The target is a carrier domain-containing protein from Paenibacillus.

Target sequence, possibly a single domain of the protein: MNTQINAQAITDSVTRIVNQHLQSSTEIKQTDSLKERGMDSIVCMRIIVELENEFNIEIEDEDLLIENYENINTITELMSRLVAKI

Starting nanobody, numbered sequentially along the chain: QVQLVESGGGLVQAGGSLRLSCAASESISSIYGMGWFRQAPGPEREFVATIFISDGFTYYRNSVKGRFTISRDNAKNTVYLQMNNMKPEDTAVYYCAADKSPDIVLGDDYDYWGQGTQVTVSS

Folding the sequences together gives this model.
């Protein structure tokens, strides 16, 4: 399978999942700090579970680092890397 | 200031069950999240499960999903880890940890730790 079939599709999926869980009244931009947009640990872990389901991956302890979940771009980069390992 | 005391460790045969307890020295309603970690000889300490006290949300490392259950009893100031269908690779010292802050807690960045309890799964 081409693991980079559509990098935009990965970005779109991450964006959708983040917006579903943050309940923001304004669009969350790809570089916006999710912590400043209302992400706490509970929301972050819910997003992580949804990402695992969406991309059919398992996120391991080494990837449970807060810098990987700072914004949509960093989550997208992580998802791209993990999907490429499949 | 929060003291955590683990108990319930021991020897179990593969396929067996154990329940770990973590008693806190103060009300767990003042604690944001509690979790279990484990450390086997050689590998780094690894995350096992977390429970967020306010709403009871739980998260598990994938290798224990469906086998382990984290739970709480606020009246007893205690968090439990029920471990079923245990495997030799579950052998480790299990640590309870707690965080009183609503800051994002990923990995092992917790404020308070217990001393650990040994769990050994024989094949």
């Amino acid at each position: 399978m081409n693991t980079q079939i559509n990098a935009q599709a990965i970005t779109d999926s991450v964006t959708r999942i983040v917006n579903q869980h943050l309940q923001s009244s304004t669009e969350i931009k790809q570089t916006d700090s999710l912590k400043e947009r209302g992400m706490d640990s509970i929301v972050c872990m819910r997003i992580i579970v949804e990402l695992e389901n969406e991309f059919n991956i398992e996120i391991e302890d080494e990837d449970l680092l807060i810098e990987n979940y700072e914004n949509i771009n960093t989550i997208t980069e992580l998802m791209s890397r993990l999907v490429a390992k499949i | 200031q929060v003291q955590l005391v683990e108990s319930g460790g021991g020897l179990v045969q593969a396929g067996g069950s154990l329940r770990l307890s973590c008693a806190a020295s103060e009300s767990i309603s003042s604690i944001y999240g509690m979790g279990w970690f484990r450390q086997a000889p050689g590998p780094e300490r690894e995350f096992v499960a977390t429970i967020f006290i306010s709403d009871g949300f739980t998260y598990y490392r994938n290798s224990v999903k469906g086998r382990f259950t984290i739970s709480r009893d606020n009246a007893k100031n205690t968090v439990y880890l029920q471990m079923n269908n245990m495997k030799p690779e579950d052998t480790a010292v299990y640590y309870c940890a707690a965080d009183k802050s609503p800051d994002i807690v990923l990995g092992d960045d917790y404020d308070y730790w217990g001393q650990g309890t040994q769990v050994t799964v024989s094949s």

All structures and effects on binding described here came from computational prediction, not from measurement.

The first mutant, Y59V/I104R/V105Y, ranked worse than the starting design. Originally, Tyr59 in the nanobody's CDR2 lay against the target's helical Met45, Ile48 and Val49. In CDR3, Ile104 touched target Met39, Asp40 and Ile66, and the Val105 backbone hydrogen-bonded to target Ser41. The mutant could not be placed reliably, so its contacts were unknown. Shrinking an aromatic residue and putting a charge beside hydrophobic groups were both plausible costs.

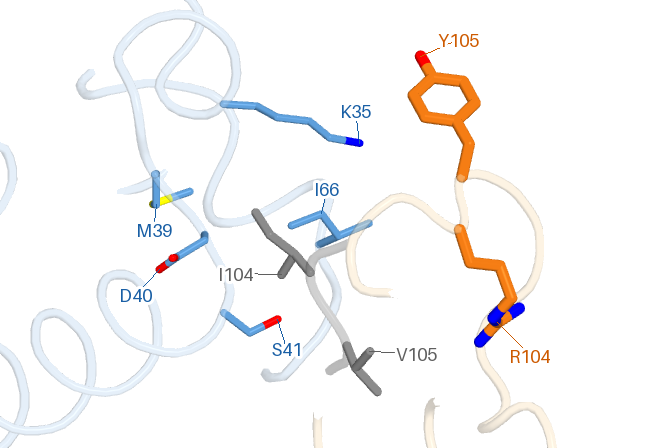
I104R/V105Y laid onto the starting pose near target Lys35, Met39, Asp40, Ser41 and Ile66, with old side chains gray, new ones orange and target residues blue. Only one of the repeated predictions is pictured each time, with dashes for its possible hydrogen bonds; the discussion ignores those that don't recur across predictions.

F57M/Y59S/L106M was predicted to diminish binding relative to the start. Phe57 in CDR2 had rested on target Met45 and Arg46, next to Tyr59, while Leu106 in CDR3 had reached a hydrophobic patch formed by target Cys44, Met45, Leu64, Ile66 and Tyr69. No dependable pose emerged. All three mutations altered residues around target Met45, and flexible methionines and a small, polar serine may have covered it poorly.

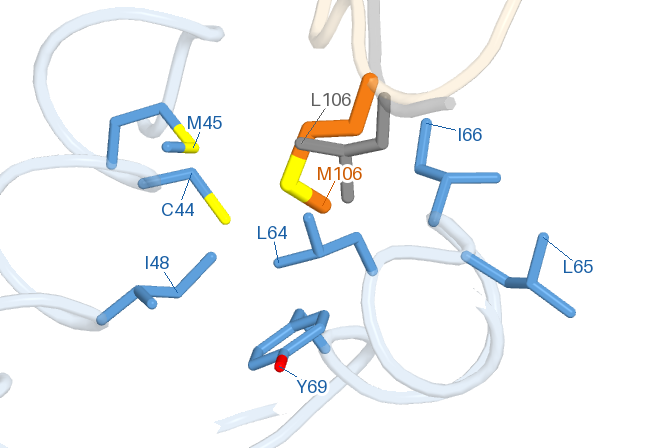
L106M among target Cys44, Met45, Ile48, Leu64, Leu65, Ile66 and Tyr69.

On its own, D103Y in CDR3 was predicted to be tolerated, ranking about level with the start. Asp103 had bonded to target Ser41 through its backbone, whereas the tyrosine lay against target Lys35 and Asp40. The nanobody's Pro102 and Ile104 gained backbone hydrogen bonds to Ser41, and its Val105 met target Ile66, but Ile104 lost its packing. These gains and losses seemed to cancel, and the starting design was retained.

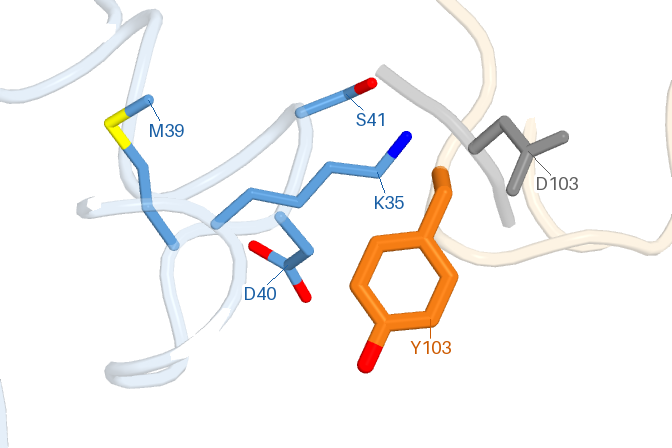
D103Y beside target Lys35, Met39, Asp40 and Ser41.

Y32W/D103Y was predicted to boost binding and became the best design so far. Tyr32 in CDR1 had only grazed target Asp40, Ser41 and Ile42. The larger tryptophan settled against Asp40 and Ile42 and hydrogen-bonded to Ser41. The nanobody's Tyr103 again met target Lys35 and Asp40, and its Pro102 bonded to Ser41, though its Lys65 lost a salt bridge to target Glu52. Since D103Y alone had been neutral, the gain probably came from Trp32, at least alongside Tyr103. An indole suits such a site, offering both a broad face and a hydrogen-bond donor.

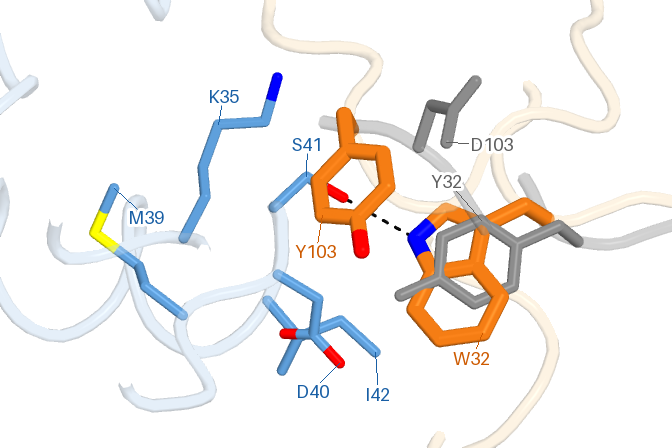
Y32W/D103Y with target Lys35, Met39, Asp40, Ser41 and Ile42.

Against this new design, F52Q/F57V was computed to be highly unfavorable. The two CDR2 phenylalanines had covered one stretch of target helix, Phe52 over Ser41, Ile42 and Met45, and Phe57 over Met45 and Arg46. The model found no convincing arrangement without them. A polar glutamine and a short valine probably could not replace that nonpolar surface, although their separate effects were unknown.

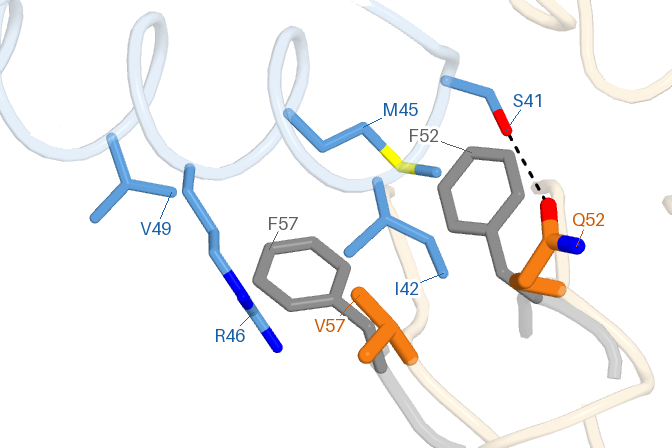
F52Q/F57V near target Ser41, Ile42, Met45, Arg46 and Val49.

W32Y/F57L/Y103R ranked far worse than the best design so far. It removed the tryptophan at target Asp40, Ser41 and Ile42, the phenyl ring on target Met45 and Arg46, and the tyrosine against target Lys35 and Asp40. Its pose was too uncertain to read. Lost aromatic packing could have contributed, as could an arginine placed near the positively charged Lys35.

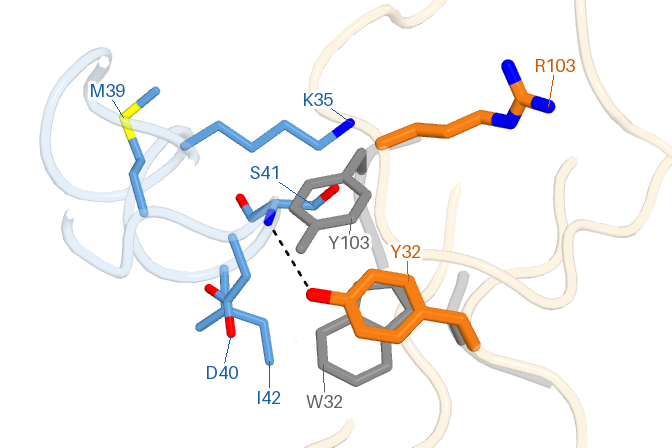
W32Y and Y103R near target Lys35, Met39, Asp40, Ser41 and Ile42.

The single CDR3 mutation V105L was predicted to be advantageous. In the best design so far, Val105 touched only target Ser41 and Ile66. Leucine kept those contacts and extended to target Cys44, Met45, Leu64, Leu65 and Tyr69. One extra carbon, with the branch point farther from the backbone, apparently let it fill a hydrophobic pocket that valine had only approached. Leu105 was carried forward with Trp32 and Tyr103.

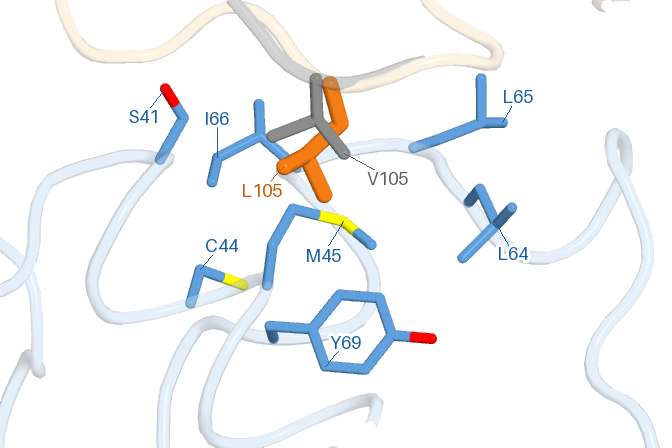
V105L among target Ser41, Cys44, Met45, Leu64, Leu65, Ile66 and Tyr69.

Y59F/D108Y was predicted to be very damaging by comparison. The nanobody's Tyr59 had been packing on target Met45 and Val49 while hydrogen-bonding to target Glu52. Phenylalanine kept the packing and added target Leu64 but, lacking a hydroxyl, lost the bond. Asp108 in CDR3 had lain against target Leu65 and Ile66 and bonded to the Ile66 backbone, whereas tyrosine merely brushed target Asp61. The nanobody's Phe47, Leu105 and Leu106 also lost contacts. Either polar anchor may have helped hold the hydrophobic residues in place.

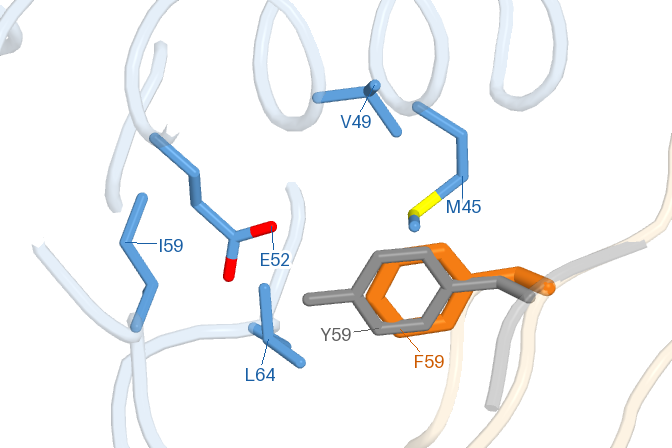
Y59F near target Met45, Val49, Glu52, Ile59 and Leu64.

With D55A/P102Y/Y103D, the design ranked worse. Alanine at CDR2 position 55 still touched target Ile42 but could not form the aspartate's salt bridge to target Arg46. In CDR3, Tyr102 preserved the proline's backbone bonds to target Ser41 and added packing on target Asp40, while Asp103 exchanged the tyrosine's packing for a salt bridge to target Lys35. The lost pairing with Arg46 was a plausible cause, but it was not tested alone.

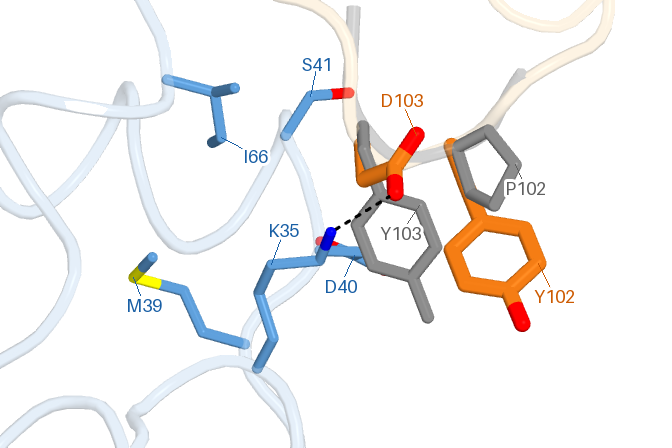
P102Y and Y103D beside target Lys35, Met39, Asp40, Ser41 and Ile66.

S101D was predicted to be harmless, with essentially no change in rank. Neither serine nor aspartate at this CDR3 position made lasting contact with the target, so the added charge presumably had little to attract or repel. The best design so far kept its serine.

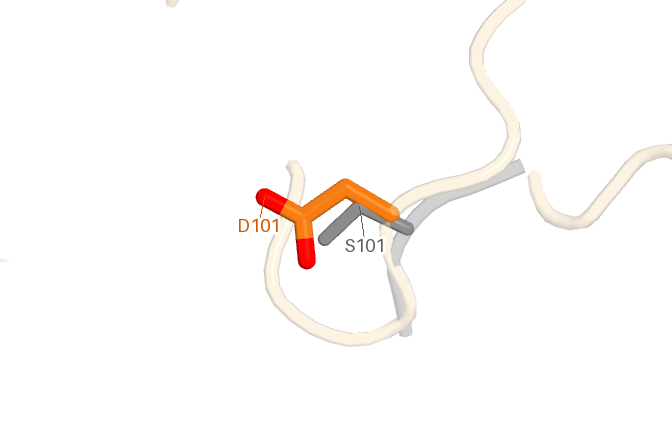
S101D, with no target residue close enough to be drawn.

The combination G33Q/I53M/S101D was computed to be favorable, and all three mutations were carried forward. Gly33 in CDR1 had made no consistent contact, and glutamine only skimmed target Ser41. Positions 53 in CDR2 and 101 in CDR3 had no stable target contact before or after. Elsewhere, the framework's Asn62 gained a backbone hydrogen bond to target Glu58, and the nanobody's Ile104 lost one to Ser41. These contacts did not explain the gain. Because S101D alone had been neutral, the other mutations or the combination may have subtly reshaped the loops.

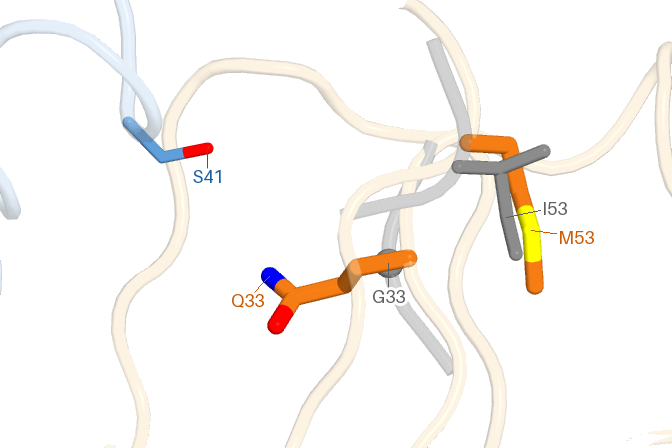
G33Q/I53M with target Ser41.

L106F was predicted to diminish binding relative to that design. Phenylalanine touched the same target residues as the CDR3 leucine, Met45 and Leu64, while the neighboring Leu105 lost contact with target Leu65. The bulkier, more rigid ring therefore found no new partner and may have nudged the loop out of its best fit.

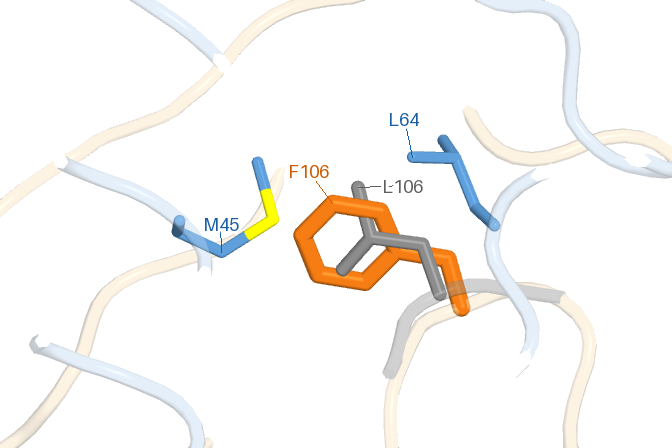
L106F against target Met45 and Leu64.

One residue along in CDR3, G107L also ranked worse. Leucine retained the glycine's main-chain hydrogen bond with target Leu64 and added packing on target Asp61, Glu62 and Leu65. The nanobody's Ile104 regained its bond to target Ser41, but its Asp108 lost the bond to the target Ile66 backbone, and its Asn62 the bond to target Glu58. A greasy side chain beside acidic residues was probably poor compensation, and the loop may have needed glycine's flexibility.

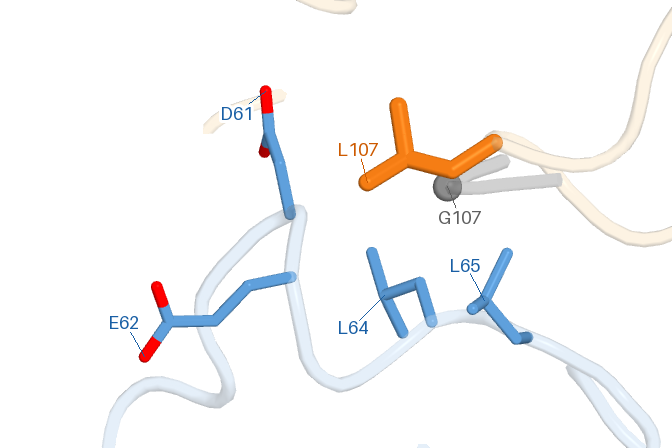
G107L beside target Asp61, Glu62, Leu64 and Leu65.

Y103K was predicted to be strongly harmful. The tyrosine's packing on target Lys35 and Asp40 disappeared, leaving the lysine with only a backbone bond to target Ser41. The nanobody's Leu105 lost contact with target Ser41 and Leu64, and its Asn62 lost the bond to target Glu58, although Phe57, Tyr59 and Lys65 of the nanobody gained contacts. Since aspartate and tyrosine had earlier ranked alike here, repulsion from target Lys35 was a likelier explanation than loss of the ring alone. That would also fit the mutant containing Arg103.

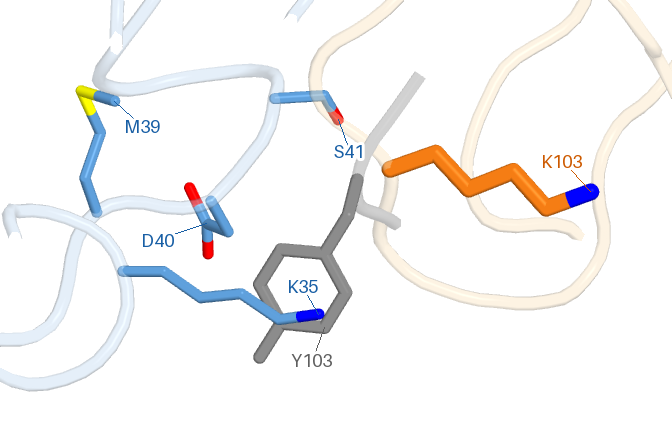
Y103K near target Lys35, Met39, Asp40 and Ser41.

S54A/Y59I/L106T was computed to be unfavorable. CDR2 position 54 had only glancing contact with target Ile42 as either serine or alanine. Isoleucine at 59 kept target Met45 but lost the tyrosine's reach to Val49 and its bond to Glu52. Threonine at 106 gave up target Met45 and scarcely reached Leu64, and the nanobody's Asn62 lost its bond to target Glu58. The shorter side chains at 59 and 106 probably left the hydrophobic surface less well covered.

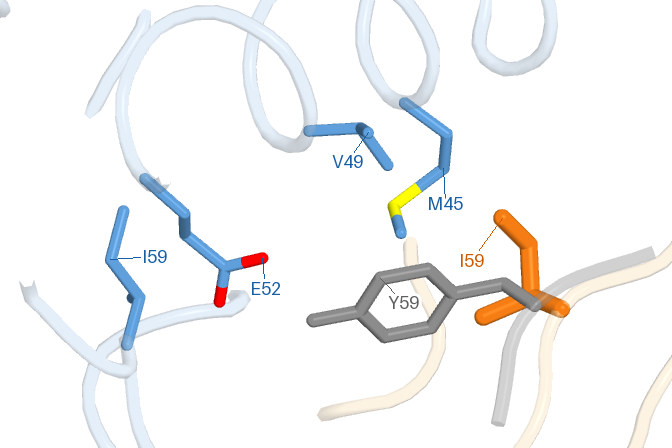
Y59I near target Met45, Val49, Glu52 and Ile59.

W32Y/F52T/Y103D ranked far worse than the best design so far. Tyr32 still lay on target Asp40 and Ile42 but hydrogen-bonded to Asp40 instead of Ser41. Thr52 retained target Ile42 while losing the phenylalanine's contacts with Ser41 and Met45. Asp103 formed a salt bridge to target Lys35 but no longer touched Asp40, and the nanobody's Leu105 lost target Leu65. Reduced aromatic coverage around Ser41 was a reasonable explanation, though no single mutation could be blamed.

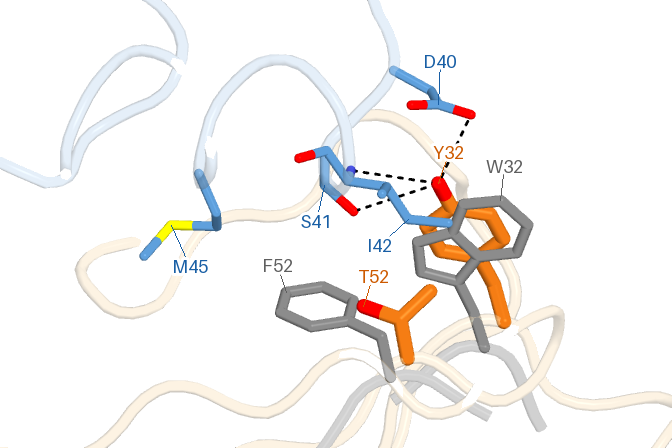
W32Y and F52T beside target Asp40, Ser41, Ile42 and Met45.

The best design overall carried Y32W/G33Q/I53M/S101D/D103Y/V105L. It ranked far better than the start, and its interface was predicted with confidence.

Final sequence: QVQLVESGGGLVQAGGSLRLSCAASESISSIWQMGWFRQAPGPEREFVATIFMSDGFTYYRNSVKGRFTISRDNAKNTVYLQMNNMKPEDTAVYYCAADKDPYILLGDDYDYWGQGTQVTVSS

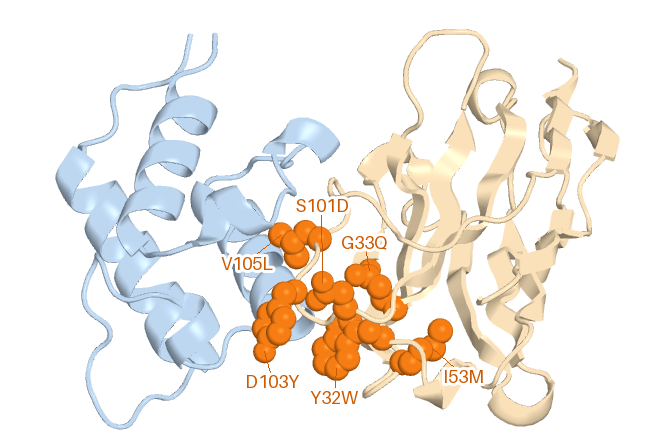
The final complex, with the target pale blue, the nanobody pale orange and side chains that differ from the start as orange spheres.

For this target, the predictions favored close hydrophobic coverage of the helix from Ser41 to Val49 and of the adjoining patch at Leu64, Leu65, Ile66 and Tyr69. On the nanobody, that meant tryptophan at 32, phenylalanines at 52 and 57, and leucines at 105 and 106, with tyrosine at 59 also reaching target Glu52. Support for positions 52, 57 and 59 came only from combined mutants.

The favored polar contacts surrounded this core: Asp55 paired with target Arg46, Asp108 bonded to the target Ile66 backbone, and the main chain at 102 and 107 bonded to target Ser41 and Leu64. Position 103 accepted tyrosine or aspartate beside target Lys35. The predictions argued against a positive charge at 103, extra bulk at 106 or in place of Gly107, and combinations that shrank the aromatic residues or removed the polar anchors.